Biochemist: A phenylalanine on a target helix meets several binder side chains at once. The target is a guanylate kinase-like domain-containing protein from Bacteria candidate phyla.

Its sequence: MNTNSVVVLVGPSGVGKDTLIDLIVARSEYCRFPVYTTRLVRDGEIDGVHYNFISHTHFAQLFDNNSLLERFEVEGNFYGLCLDDLKIALAKNKKLITHMSIEGLVKLKESGVKLTSIWIQSPYPGAVMKRLRKRGLSEKEIVTRINHESTEEKFESLFDHTIVNHDYQQEQVAISIINFLNKK

The starting 70-residue minibinder: MSSSLSDSEKERLRDIMRRIFGEKSDGNYAFDDEEAPLIFIKKTKDTITYYVFYIDDDGAVNANVYTEPL

Computed backbone of the complex, before any changes:
Amino acid sequence: MNTNSVVVLVGPSGVGKDTLIDLIVARSEYCRFPVYTTRLVRDGEIDGVHYNFISHTHFAQLFDNNSLLERFEVEGNFYGLCLDDLKIALAKNKKLITHMSIEGLVKLKESGVKLTSIWIQSPYPGAVMKRLRKRGLSEKEIVTRINHESTEEKFESLFDHTIVNHDYQQEQVAISIINFLNKK
Amino acid sequence: MSSSLSDSEKERLRDIMRRIFGEKSDGNYAFDDEEAPLIFIKKTKDTITYYVFYIDDDGAVNANVYTEPL
């Protein structure tokens, strides 16, 4: 009875996905699955845990060999998930957890890897919405509405579970996620 | 500060939206001049929910969802 799947937390930037993963790893058998990056390690980050920190030359070799599911660039640094590393770790029956953007999730689903996706909802407006409101934009001035009653349904269908990450409740949120994962 | 999305970034955002929501009937998504997010709104009798799709600080297409009472 082998369920080879990766748990993927998805949510807006700054919602606290890394903190939740740290809490889940500390309280369960899940292991963080790090992606590759060319940026330098920051205070509090550990190579092989938060990211695999590599040179630009090494990243280019991984990319050229089609070893990366995706590649994107931030301020001259690259980020990429190695699908073969993920498949190898899953074949060893490791319980893996990571986080992604919406774009990353869509691409991982298309790769055919078995996954469990969890939307981590912010209790607050995002930075984009705050900036639009600060400029005095009303909802009728905000660009583009699609009047499709299926919008909520289609967005929610990307995820197996949704949870709100309320301030000062990160431990309770992590435990709720673990309980959800144990029932699968 | 914020910069406008390039044409290729806009098309990447549109491509991800099509993968999630399917082809829009008019085939277009409009963008705000400076921020360039795509915003969908759902209203009920009691609430309004904003689905905001944007290019995040990591350069990836991402989302934020926010609900508030009417």

Structural biologist: That residue is F155. Every structure and binding verdict here comes from computation, not experiment. Replacements are in the binder, their contact partners are in the target, and the best design so far is the reference.

Biochemist: In the binder's helix, R19 pairs with E110, and I20 touches V106 and L158; strand residue N64 meets P12. Is R19F/I20Y/N64K a help, a hindrance, or neither?

Structural biologist: A large predicted hindrance. The variant can't be placed reliably, so contacts offer no explanation. The start remains the reference.

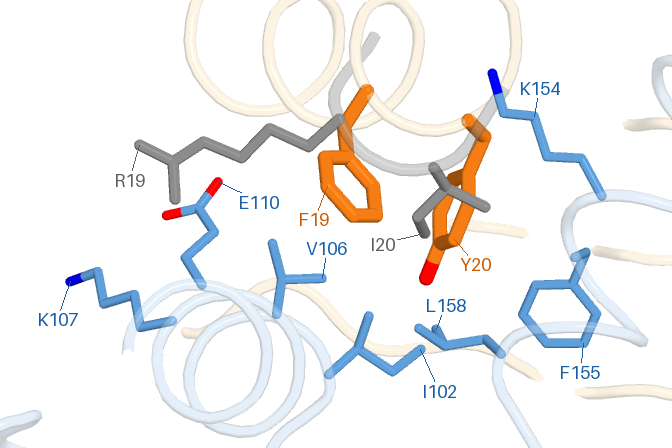
R19F/I20Y near target V106, E110 and L158, with old side chains gray, new ones orange and target residues blue. Each close-up shows one of several predicted models, with close polar atoms joined by dashes; the text follows the consensus of the predictions, so the two can differ.

Biochemist: D32 pairs with R135, Y50 lies against M129, and loop residue D58 touches F72. Does D32I/Y50W/D58R improve binding, or is it a liability?

Structural biologist: It improves predicted binding and becomes the reference. I32 meets I142, W50 spans M129, E139 and I142, and R58 reaches V74. Broader nonpolar contact may help, though no replacement earns sole credit.

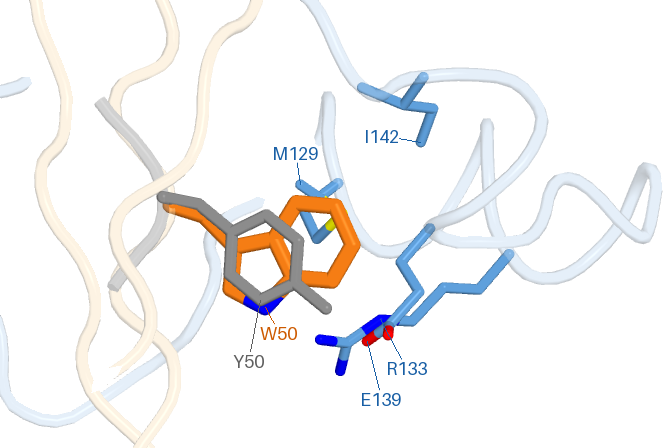
Y50W beside target M129, E139 and I142.

Biochemist: On the strands, A30 has no steady partner, K43 engages E139 and H148, and V65 touches W119 and F155. True or false: A30K/K43Q/V65T would outperform the reference.

Structural biologist: False, they're predicted to tie, so the reference stays. K30 remains free, Q43 loses the salt bridge, and T65 hydrogen-bonds to W119 while retaining F155. Gains and losses may cancel.

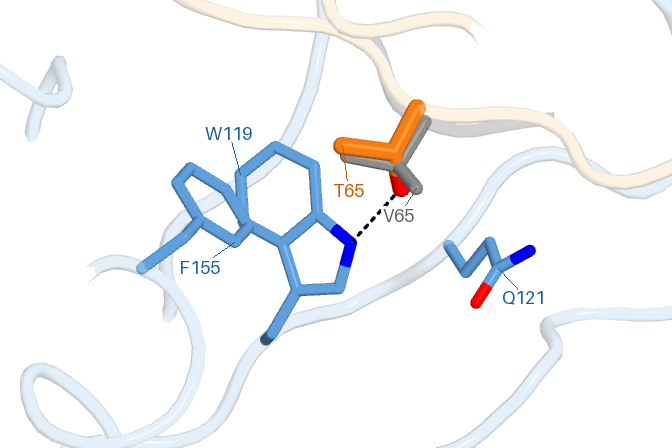
V65T with target W119, Q121 and F155.

Biochemist: I20 rests against V106 and L158, and strand residue A60 against F72. Your verdict on I20V/A60G?

Structural biologist: A predicted help, and both carry forward. V20 contacts F155 and L158, G60 only grazes F72, and R58 gains hydrogen bonds to target Y51 and the H99 backbone. Smaller side chains may let the binder settle differently.

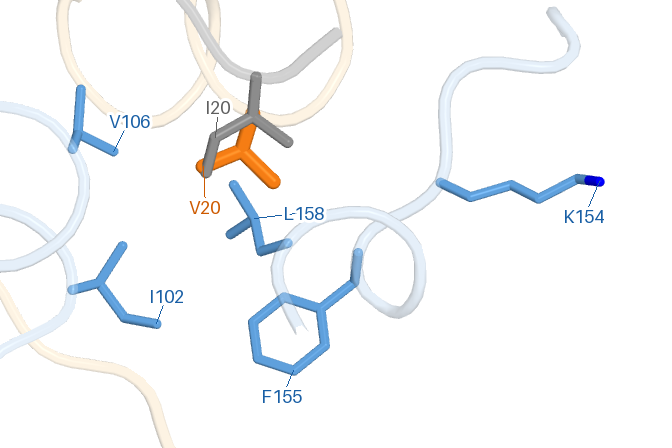
I20V among target V106, F155 and L158.

Biochemist: In the loops, E23 lacks a partner, K24 brushes E149 and T151, and D33 pairs with R135. Is E23P/K24E/D33E an improvement or a liability?

Structural biologist: Neither; it's modelled as neutral and isn't kept. P23 stays free, and E24 gains a salt bridge to K154 while E33 loses R135, plausibly an even trade.

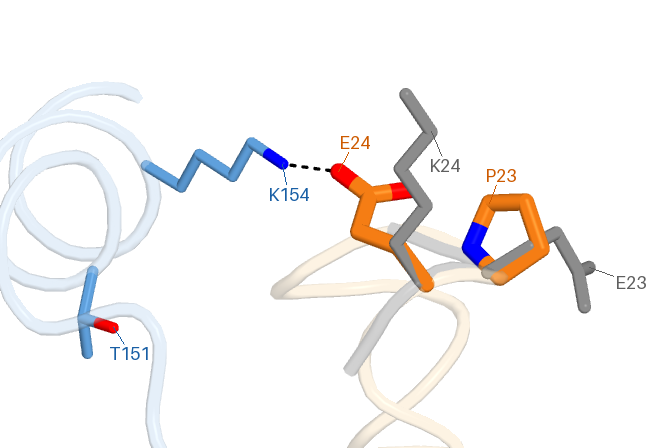
E23P/K24E near target T151 and K154.

Biochemist: I32 now touches L132 and L137, strand residue F40 has no steady contact, and R58 engages target Y51, Y79 and H99. True or false: I32D/F40Y/R58F would beat the reference.

Structural biologist: False, it's expected to fall far short. D32 regains R135 and Y40 skims N147. F58 keeps those aromatic neighbours, but its ring can't supply arginine's hydrogen bonds. Binder N62 and Y66 also lose hydrogen bonds, which may add to the cost.

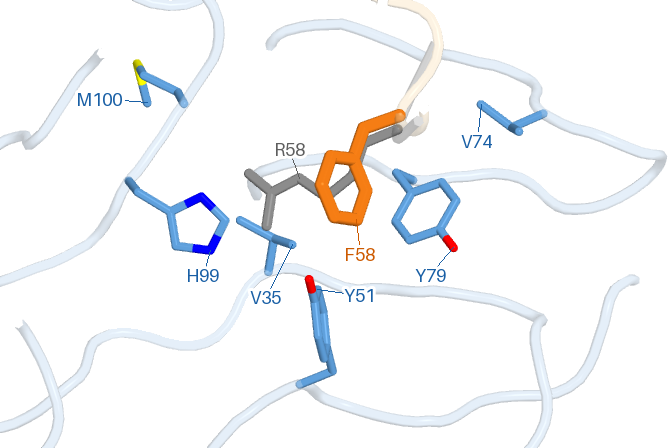
R58F beside target Y51, Y79 and H99.

Biochemist: Helix residue F21 touches F155, strand residue V52 meets V128 and M129, and R58 has those same partners. Would F21R/V52A/R58K help, hinder, or do neither?

Structural biologist: Hinder greatly, by prediction, so it's dropped. No trustworthy arrangement emerges; lost hydrophobic contact and altered hydrogen bonding are only guesses.

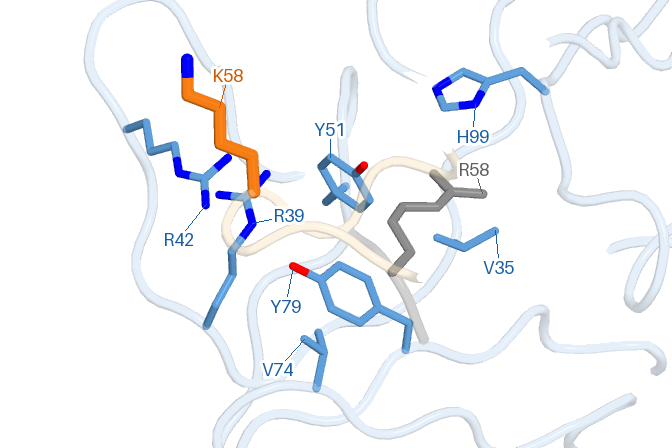
R58K laid onto the reference's pose, near target Y51, Y79 and H99.

Biochemist: With F21 against F155 and strand residue P37 against V128, does F21L/P37V improve binding or impair it?

Structural biologist: It improves modelled binding, giving a new reference. L21 meets E153, V37 keeps V128, and V20 gains a backbone-to-backbone hydrogen bond with F155. Removing the ring may let the main chains approach, though P37V could contribute.

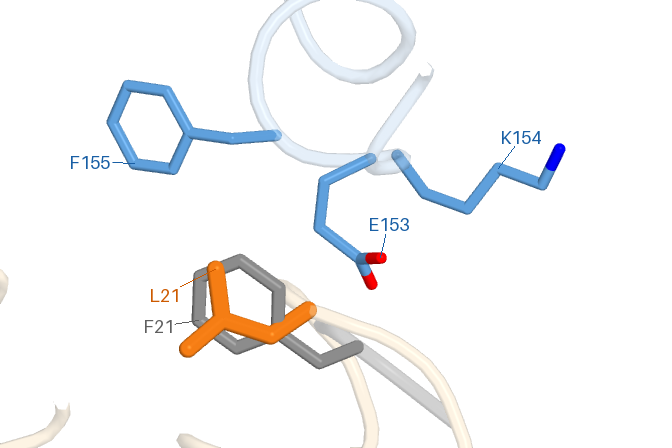
F21L near target E153, K154 and F155.

Biochemist: R19 touches V106 and pairs with E110, A30 is free, and V37 meets V128. True or false: R19I/A30R/V37A would outperform the reference.

Structural biologist: True, as computed, and all three are kept. I19 retains V106 without the salt bridge, R30 lies against I142, and A37 loses steady contact. Isoleucine may suit the nonpolar V106 while arginine adds reach, but their effects aren't separable.

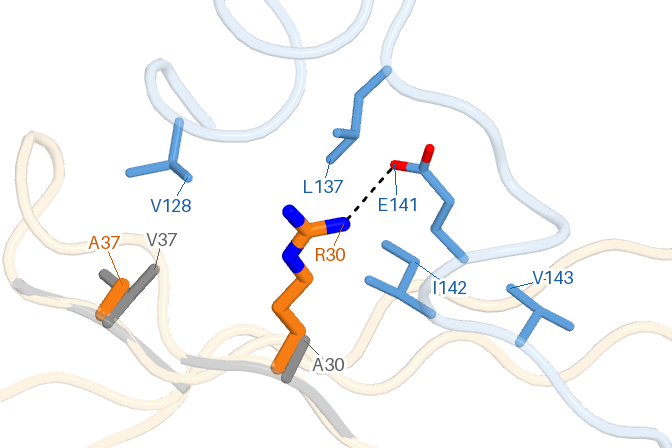
A30R/V37A with target V128 and I142.

Biochemist: F40 grazes T151, and K43 pairs with E139. Is F40Y/K43A a help, a hindrance, or neither?

Structural biologist: Neither, really, in the prediction; the reference stands. Y40 has no steady partner, and A43 touches I146, perhaps offsetting the lost salt bridge.

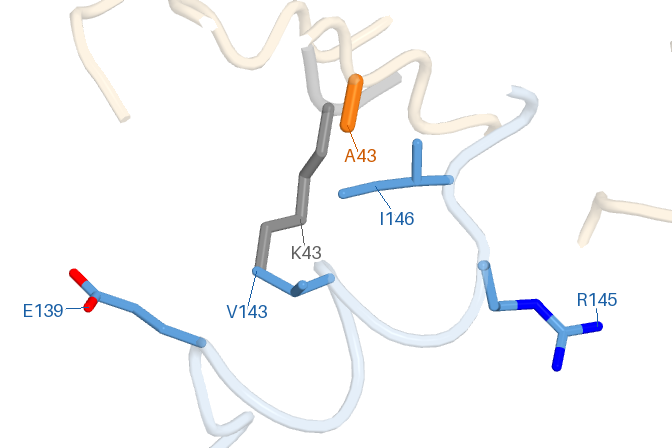
K43A near target E139 and I146.

Biochemist: V20 holds F155 and L158, strand residue K42 touches E152, and G60 brushes F72, S101 and E103. Is V20W/K42F/G60M an improvement or a liability?

Structural biologist: A large predicted liability, so it's discarded. W20 reaches W119 and F159, its backbone bond moving to S157. F42 takes up F155, and M60 makes only glancing contacts. Binder Y51 loses F155, and Y54 loses its hydrogen bonds to S13, suggesting that added bulk displaces the sheet.

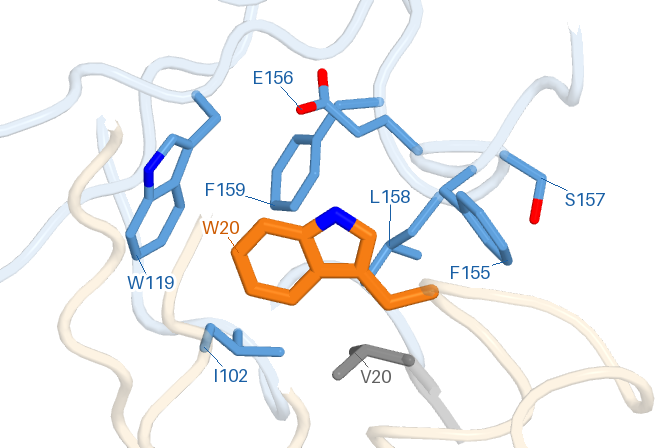
V20W among target W119, F155, S157 and F159.

Biochemist: K24 skims E149, and strand residue T47 is unpartnered. True or false: K24E/T47K would beat the reference.

Structural biologist: False, a computed tie, so neither is kept. E24 touches H148, and K47 pairs with E152 as K42 leaves it, probably just exchanging lysines.

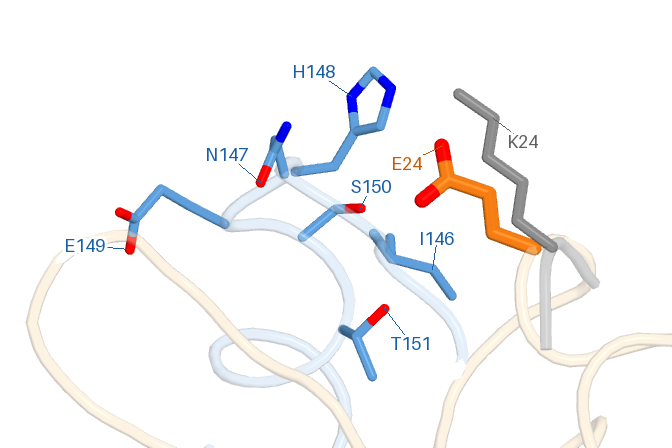
K24E beside target H148 and E149.

Biochemist: D33 now lacks a partner, while K43 pairs with E139. What's your verdict on D33E/K43A?

Structural biologist: Neither help nor hindrance is predicted, and the reference holds. E33 stays free and A43 again finds I146, so that salt bridge looks dispensable.

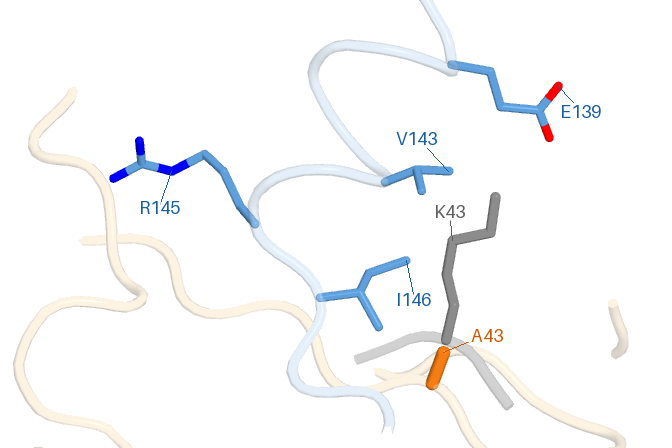
K43A with target E139, V143 and I146.

Biochemist: On the strands, W50 touches M129, N62 hydrogen-bonds to the G11 and I102 backbones, and A63 grazes both residues. Does W50D/N62L/A63L improve binding, or is it a liability?

Structural biologist: A severe predicted liability, and it's dropped. Without a dependable pose the cause is uncertain, but aspartate suits methionine poorly, and leucine can't make asparagine's side-chain hydrogen bonds.

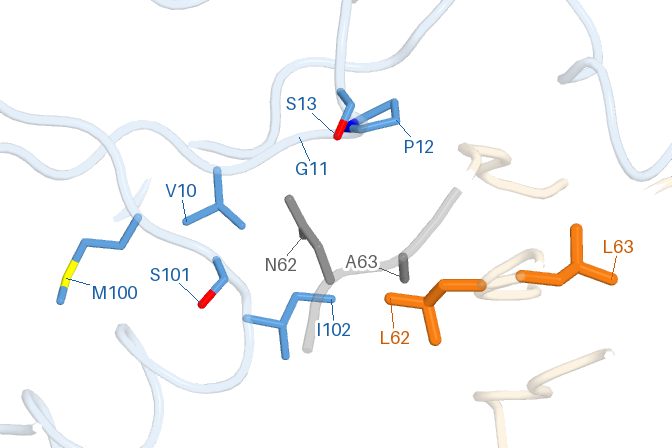
N62L/A63L laid onto the reference's pose, near target G11, S101 and I102.

Biochemist: K24 brushes E149, and N64 rests on P12. True or false: K24E/N64E would outperform the reference.

Structural biologist: False, they're expected to tie. E24 hydrogen-bonds to S150, and E64 to the backbone of A127, V128 and M129, while E34 loses its R135 salt bridge. The cost of burying charge may offset the new bonds.

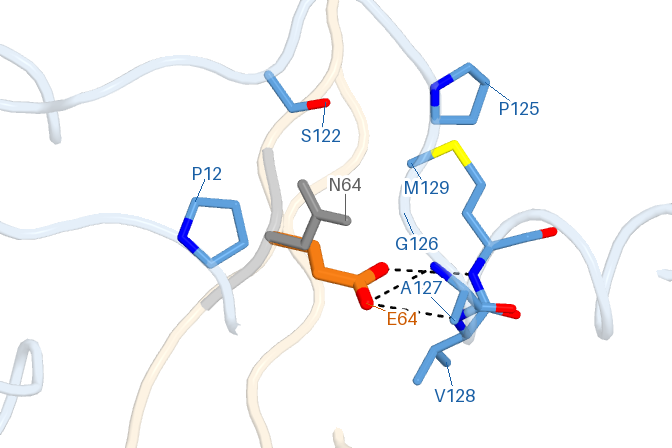
N64E near target P12, A127, V128 and M129.

Biochemist: Which design comes out best overall?

Structural biologist: The one carrying R19I/I20V/F21L/A30R/D32I/P37A/Y50W/D58R/A60G. It's predicted to bind far better than the start, with a confidently modelled interface.

Its sequence: MSSSLSDSEKERLRDIMRIVLGEKSDGNYRFIDEEAALIFIKKTKDTITWYVFYIDDRGGVNANVYTEPL

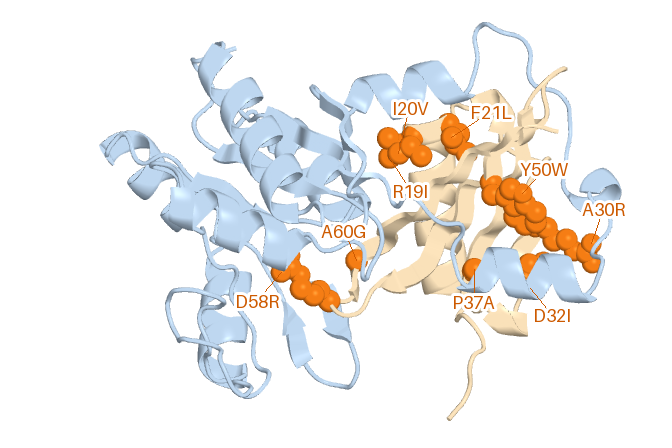
The final complex, with the target pale blue, the binder pale orange and side chains differing from the start as orange spheres.

Biochemist: So what does this target want from a binder?

Structural biologist: The predictions favor moderate aliphatic side chains at binder positions 19 to 21, facing V106, T151, F155 and L158, with V20's backbone bonded to F155. On the sheet they favor hydrophobic contact: binder Y51 and V65 against F155, W50 against M129, and V52 against V128.

Polar anchors complete the modelled interface. Binder R58 bonds to target Y51 and H99, N62 to G11 and I102, Y54 to S13, and V61's backbone to I102 and E103. Binder glutamates 34, 35 and 68 meet the target's arginines, while positions 24, 33 and 43 look tolerant.

Since replacements come in groups, individual blame is tentative, but the predictions favor keeping position 60 small and avoiding large aromatics at 20, charge at 21 or 50, and loss of the hydrogen-bonding side chains of R58 and N62.